# Fitting a nanobody to an ArpU family regulator

The surface this nanobody covers is a mostly helical patch on an ArpU family transcriptional regulator from the Bacillus cereus group. Leucine, valine and alanine side chains lie there alongside acidic residues and lysines. Every structure and every verdict on binding here comes from computation, not from experiment.

Target sequence: MERQLTLLPAIDDKKVQKDLLDEDERKIVERKFLTNERVKDSDVYHDLLLKKTYFYEKKQSAVKLIATALGII

Starting nanobody: QVQLQESGGGLVQAGGSLRLSCAGSGRTDGIVLTAWFRQAPGKEREFVSSISKGGSFTVYRDSVKGRFTIARDNAANAVYLQMNSLKPEDTAVYYCAALDREELRYYWGQGTQVTVSS

In silico complex, binder last:
């Protein structure tokens, strides 16, 4: 699931992302999945000033929304 | 809480066109995505197309790209699937589905039959 989303650059338009994702979900997607660098989850939630549990809740929501919108699930 | 009503199905010759409509009613404010699926006899239901609530994000199954167009009419609270250049393999029951953001699950319509004769 996450690997497919990393390989699906069709969701790189910021207006499109705002139409589907909330602000925190979009920031996570941009930092974790739409970059050439491998980034640790802890670096992302530390930089975004998010609690660990909230970060994983939002990451999971973002992945499900994108996968659903792409017809993968 | 959201209710979906499909319409516009029918019998059409190969190469022809149909426009499916999905009218939404009830509680629609949590819906972030509307999609079309289809199911042919003896096959699993498959994704056809989706459109975000704002209309700026659309996805198509590869086999329908260039032939089908999904669109949203906010004033009518409706989503449409324009199907052109229809082929016999497009024959299926077409379902409209709305994704609720909080529950992260689809609510489904009843389906509308599309039959494409050769």
């Amino acid at each position: 699931m996450e690997r497919q989303l990393t390989l699906l650059p069709a969701i790189d338009d910021k207006k499109v992302q705002k139409d589907l994702l909330d602000e925190d979900e979009r920031k996570i997607v941009e930092r974790k999945f739409l970059t050439n660098e491998r980034v640790k989850d802890s670096d992302v939630y530390h930089d975004l000033l998010l609690k660990k549990t909230y970060f994983y809740e939002k990451k999971q929501s973002a992945v499900k929304l994108i996968a659903t919108a792409l017809g993968i699930i | 809480q959201v209710q979906l009503q499909e319409s516009g199905g029918g019998l059409v010759q190969a190469g022809g066109s149909l426009r499916l409509s999905c009218a939404g009613s009830g509680r629609t404010d949590g819906i972030v995505l509307t999609a079309w699926f289809r199911q042919a006899p003896g096959k699993e239901r498959e994704f056809v197309s989706s459109i975000s609530k704002g209309g700026s994000f659309t996805v198509y199954r590869d086999s329908v790209k260039g032939r089908f167009t999904i669109a949203r009419d906010n004033a009518a609270n409706a989503v449409y699937l324009q199907m052109n250049s229809l082929k016999p393999e497009d024959t299926a029951v077409y379902y409209c589905a709305a994704l609720d953001r909080e529950e992260l699950r689809y609510y489904w319509g009843q389906g509308t039959q599309v039959t494409v004769s050769s």

Residues are numbered sequentially along each chain, not by an antibody scheme. Each step edits the template, meaning the best design so far.

## The CDR2 and CDR3 contacts

The first step pairs F57V with L99T. The binder's Phe57, in CDR2, rests against target Val16, Ala69 and Leu70, while its Leu99, in CDR3, touches target Thr68. Is this a gain or a loss for binding, in your view?

It is a large predicted loss, and the variant has no reliable placement on the target. Both new side chains are shorter and branch close to the backbone, so they may leave gaps, but neither edit can be blamed alone.

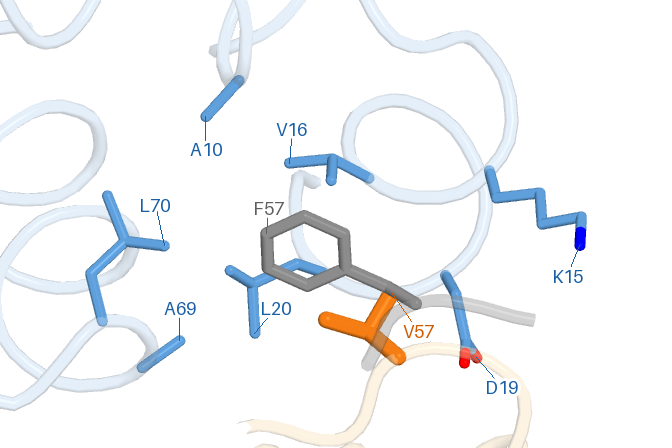
F57V is shown with the old side chain in gray, the new one in orange and target residues, including Val16, Ala69 and Leu70, in blue. In every panel, a dashed line is a polar contact in that particular model; only those that persist from model to model count as bonds in the text.

Next come G55S and L104E. The backbone of binder Gly55 hydrogen-bonds to target Asp19, and binder Leu104 lies against target Ser61, Lys64 and Leu65. Is the result a worse binder than the template?

Yes, it is predicted to bind far worse, with no trustworthy pose. Serine might strain a turn that suits glycine, or glutamate might put a charge where a nonpolar group fits better.

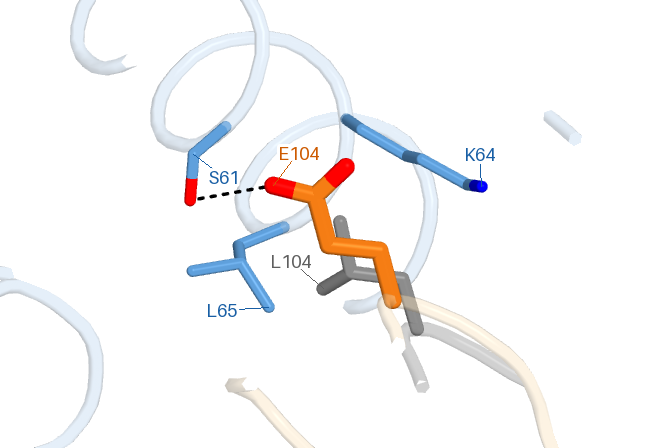
L104E is shown beside target Ser61, Lys64 and Leu65.

F57A removes the binder's ring from target Val16, Ala69 and Leu70, while Y106F takes the hydroxyl off a CDR3 tyrosine that touches target Thr68. Would you expect the pair to loosen the binder's hold?

Yes, the modelled hold loosens greatly, and no clear arrangement emerges. Lost nonpolar contact at position 57 is a plausible cause, though the hydroxyl could matter too.

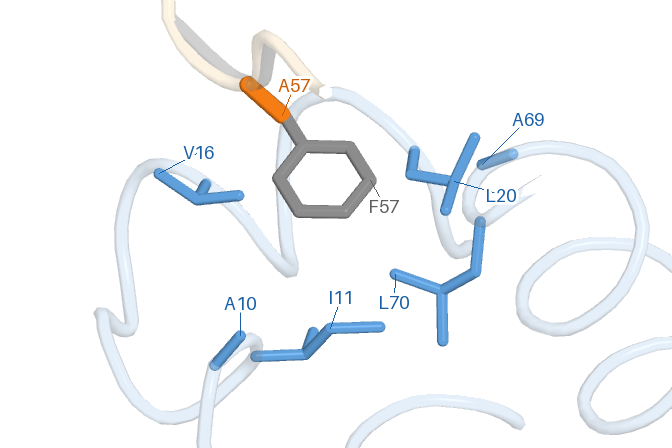
F57A is overlaid on the template's pose near target Val16, Ala69 and Leu70.

Y106D, on its own, replaces the binder's ring beside target Thr68 with a short acid. Would you call that a gain or a loss?

The prediction is a heavy loss, leaving the binder's position uncertain. Aspartate probably cannot cover the threonine as the ring does, and its charge is costly to shield from water.

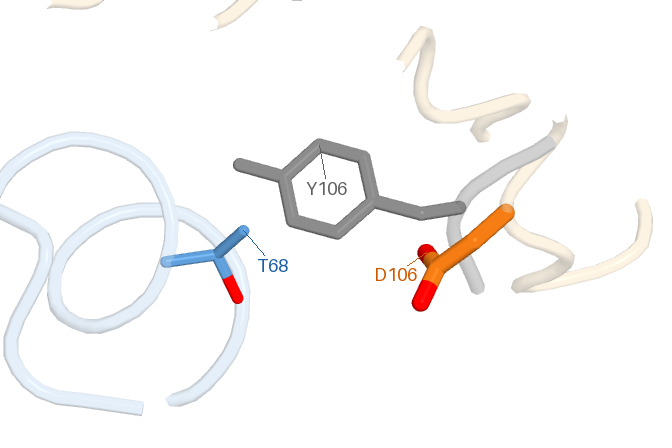
Y106D is overlaid on the template's pose beside target Thr68.

F57W enlarges the binder's aromatic side chain against target Val16, Ala69 and Leu70. Does this variant bind worse than the template?

Yes, far worse in the calculation, which finds no dependable complex. Tryptophan is still largely nonpolar, so the likely trouble is the size or shape of its rigid double ring.

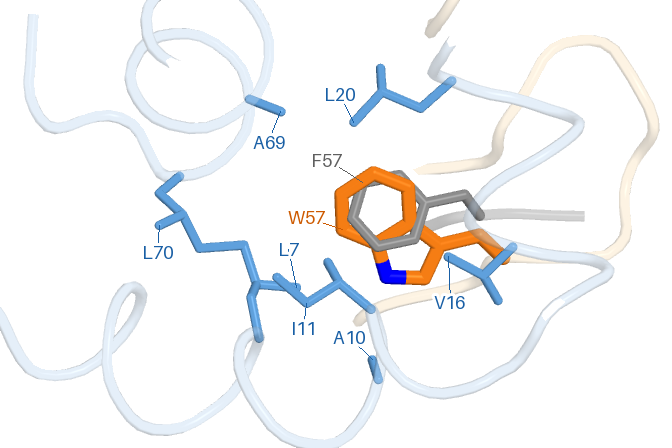
F57W is shown among target residues including Ile11, Val16, Leu20 and Leu70.

This step combines G55S with R101Y. Binder Gly55 bonds through its backbone to target Asp19. Binder Arg101, in CDR3, forms salt bridges with target Asp22 and Glu25, although it also sits near the like charge of target Lys58. Should the hold loosen?

Yes, it is predicted to loosen sharply, and the pose is unresolved. Tyrosine cannot replace the salt bridges, which may explain the result, but G55S could contribute.

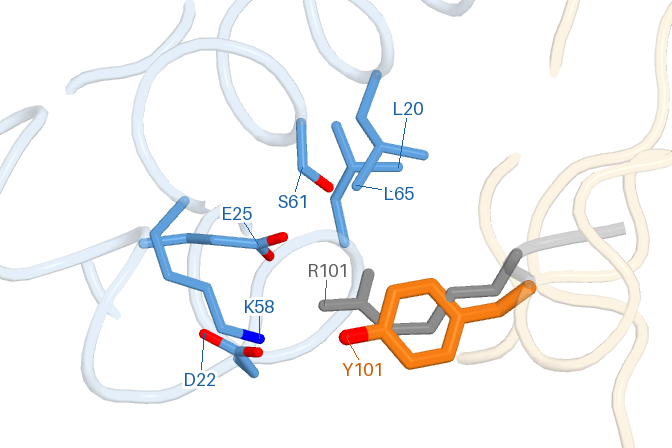
R101Y is overlaid on the template's pose near target Asp22, Glu25 and Lys58.

F57L puts a branched aliphatic side chain where the binder's phenylalanine meets target Val16, Ala69 and Leu70. What is your guess, gain or loss?

It is a predicted gain, and F57L enters the template. Leu57 keeps only the contact with Val16, and the neighboring binder Ser56 now touches that target residue too. The contacts alone do not explain the improvement. Leucine may let the loop settle more comfortably than a ring does, while reaching farther than valine or alanine.

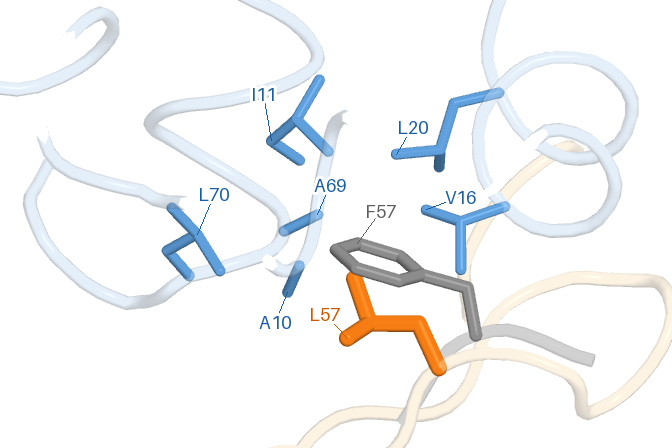
F57L is shown with target Val16, Leu20, Ala69 and Leu70.

## Around the acidic pair and target Thr68

R101S shortens the binder's arginine, which in this template touches target Leu65 as well as pairing with Asp22 and Glu25 near Lys58. Is the binder worse for it?

Yes, computed binding is far worse, with no convincing pose. This edit stands alone, so it suggests that the arginine's charge and reach are worth more than any relief from repulsion by the target's lysine.

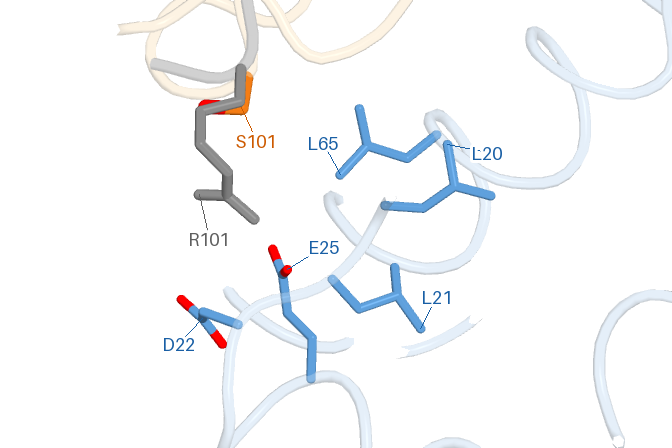
R101S is shown near target Asp22, Glu25 and Leu65.

L57E brings an acid to the binder's contact with target Val16, and Y106M swaps its ring at target Thr68 for a flexible chain. Would you expect a looser hold?

Yes, a much looser one is predicted, and the binder finds no definite seat. A carboxylate is a poor partner for valine, and methionine lacks tyrosine's flat face, so either edit could be responsible.

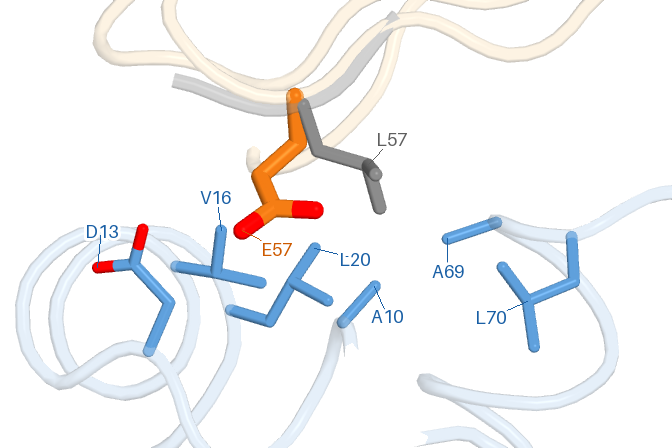
L57E is overlaid on the template's pose near target Asp13, Val16 and Leu70.

Now take L99M with R101F. Binder Leu99 touches target Leu65 and Thr68 in this template, and binder Arg101 reaches the acidic pair while brushing target Leu65. Does binding gain or lose?

It loses heavily in the prediction, which offers no firm contacts to inspect. Removing the salt bridges would fit the R101S result, while the effect of methionine remains unknown.

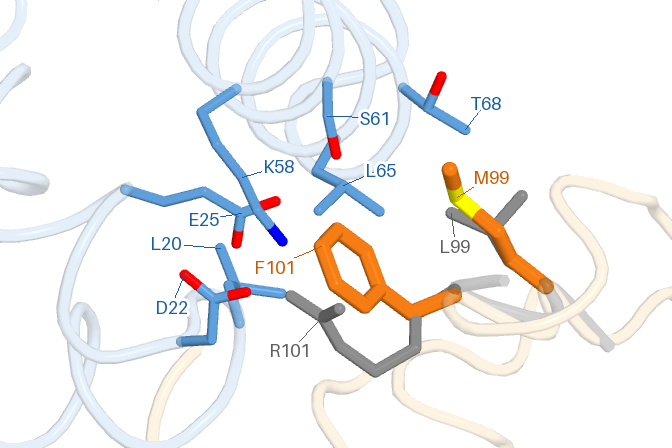
R101F and L99M are overlaid on the template's pose near target Asp22, Glu25, Leu65 and Thr68.

Y106W keeps the binder aromatic beside target Thr68 but broadens the ring system. Is this a worse binder than the template?

Yes, it is expected to bind far worse, and its placement is doubtful. Aromatic character alone seems insufficient here. Tyrosine's particular shape or its hydroxyl may matter, though its contact with the threonine does not reveal which.

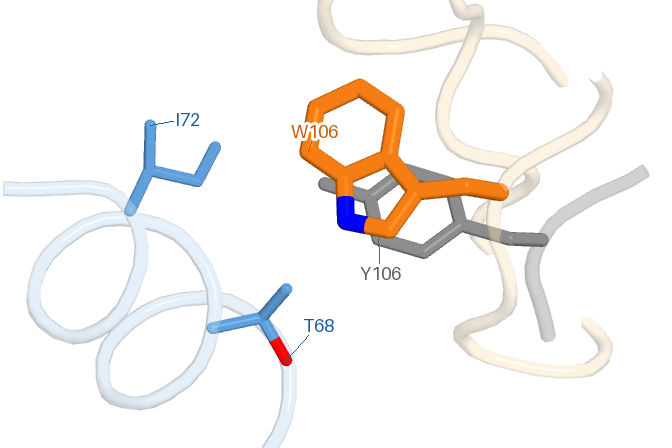
Y106W is shown with target Thr68 and Ile72.

## Target Asp19 and the helix under CDR3

S52T adds a methyl group to a binder serine in CDR2 that touches and hydrogen-bonds to target Asp19. Would you expect it to loosen the hold?

No, the modelled hold tightens, and S52T joins F57L in the template. Thr52 keeps the hydrogen bond and also reaches target Leu20, while binder Arg101 gains a hydrogen bond to that leucine's backbone. The methyl probably adds nonpolar contact without disturbing the hydroxyl.

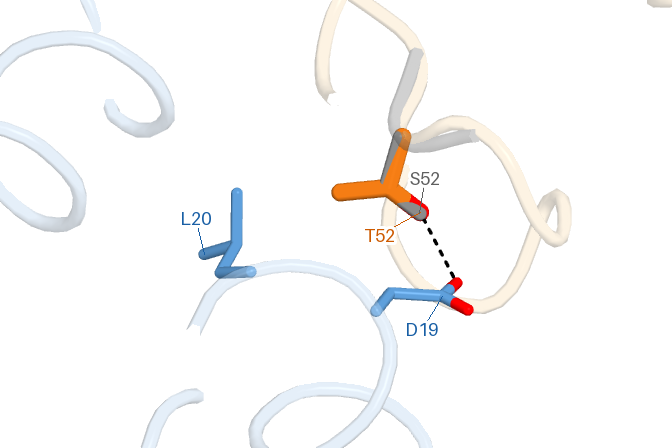
S52T is shown beside target Asp19 and Leu20.

S56H and L99F arrive together. Binder Ser56 touches target Lys15 and Val16, and hydrogen-bonds to Asp19 and to the backbone of Lys15. Binder Leu99 now touches only target Thr68. Is the pair a gain or a loss, as you see it?

It is a computed gain, and both edits are carried forward. His56 gives up the bond to the target's Lys15 backbone but keeps the other contacts and also lies against Asp19. Phe99 spreads across target Lys64, Leu65 and Thr68. Both larger side chains seem to cover more surface, so the credit cannot be assigned to either one.

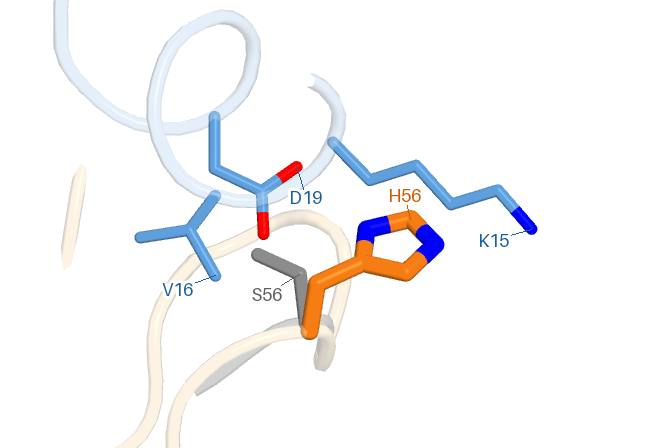
S56H is shown with target Lys15, Val16 and Asp19.

T52S removes the methyl from the binder threonine touching target Asp19 and Leu20. With it, L104F replaces a binder leucine that contacts target Lys64 and Leu65 and bonds to Lys64 through its own backbone. Does this variant bind worse?

No, it is predicted to bind about the same, and the template stays as it is. Ser52 loses target Leu20, while Phe104 adds target Ser61 but lacks the backbone bond. Binder Phe99 also loses touch with target Lys64. Since threonine beat serine earlier, Phe104 may be offsetting a loss, but it is not tested alone.

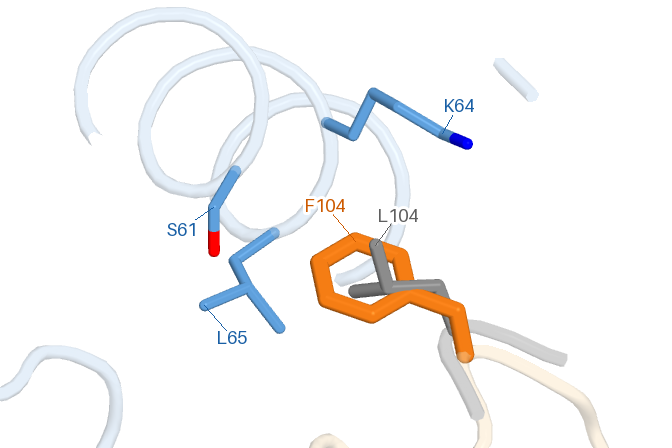
L104F is shown against target Ser61, Lys64 and Leu65.

## Along the CDR3 loop

Y106P puts proline in place of the binder tyrosine lying against target Thr68. Do you expect the hold to loosen?

Yes, the predicted hold is far weaker. Pro106 makes no consistent contact with the target. Binder Phe99 loses target Lys64 and Leu65, and binder Arg101 loses its salt bridge to target Asp22. New contacts from binder Val32, Leu33 and Ser50 to target Leu65, Leu20 and Ala69, respectively, do not make up for this. The spread of changes suggests that tyrosine helps position CDR3, or that proline distorts it.

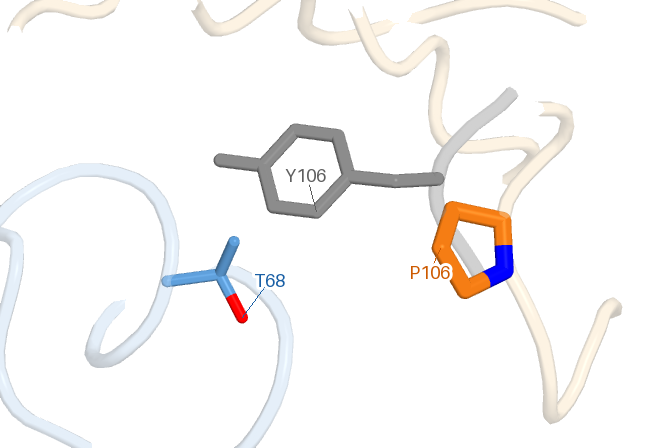
Y106P is shown beside target Thr68.

R101L makes binder position 101 nonpolar. The arginine there bonds to the target's Leu20 backbone, pairs with Asp22 and Glu25, and touches Leu65. Would you judge this a gain or a loss?

It is a large predicted loss, with no credible pose. Leucine could suit the target's Leu65, but it can supply neither the salt bridges nor a side-chain hydrogen bond, which is the likely cost.

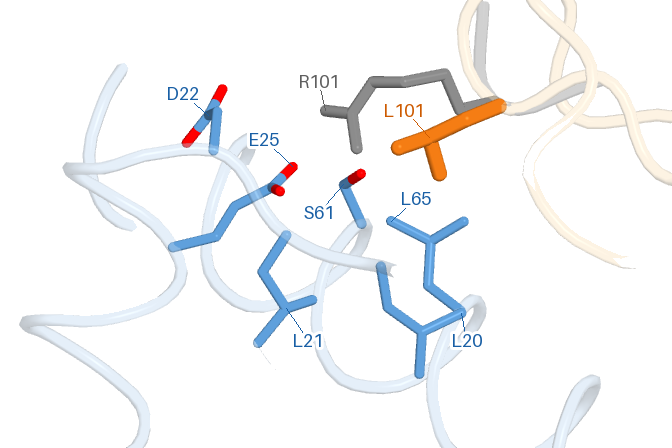
R101L is overlaid on the template's pose near target Leu20, Asp22, Glu25 and Leu65.

## The interface as a whole

The best design carries S52T, S56H, F57L and L99F. It is predicted to bind far better than the starting nanobody, and its interface is modelled with confidence.

Final sequence: QVQLQESGGGLVQAGGSLRLSCAGSGRTDGIVLTAWFRQAPGKEREFVSSITKGGHLTVYRDSVKGRFTIARDNAANAVYLQMNSLKPEDTAVYYCAAFDREELRYYWGQGTQVTVSS

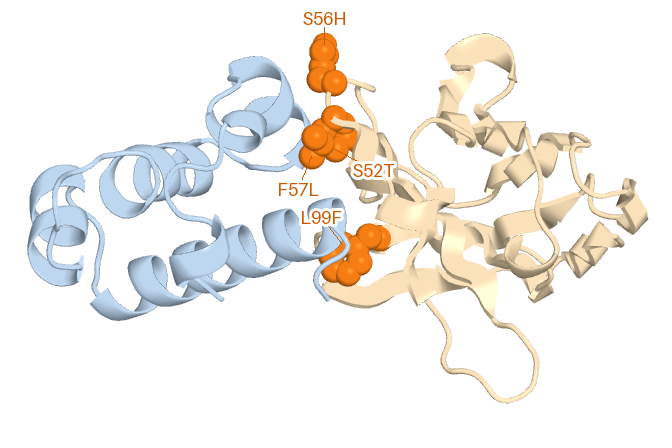
The whole final complex is shown with the target in pale blue, the binder in pale orange and the side chains that differ from the start as orange spheres.

In the binder's CDR2, the predictions favor surrounding target Asp19 with hydrogen bonds from Thr52, His56 and the Gly55 backbone, with Thr52 also reaching target Leu20. Beside target Val16, they favor a medium-sized nonpolar side chain, leucine, at binder position 57.

In CDR3, they favor Arg101 facing target Asp22 and Glu25, and Tyr106 against target Thr68. Nonpolar side chains at binder positions 99 and 104 cover the target helix around Lys64 and Leu65, although Phe99 is supported only together with His56. Binder Leu33, Phe47, Ser50 and Val59 contact the target from Thr68 to Gly71, but their preferences are untested.

The predictions argue against removing the binder's Arg101, replacing its Tyr106 with aspartate, tryptophan or proline, or putting tryptophan at position 57. Small or acidic residues at 57, serine at 55 and glutamate at 104 also look unfavorable, with less certainty because each appears only alongside another edit.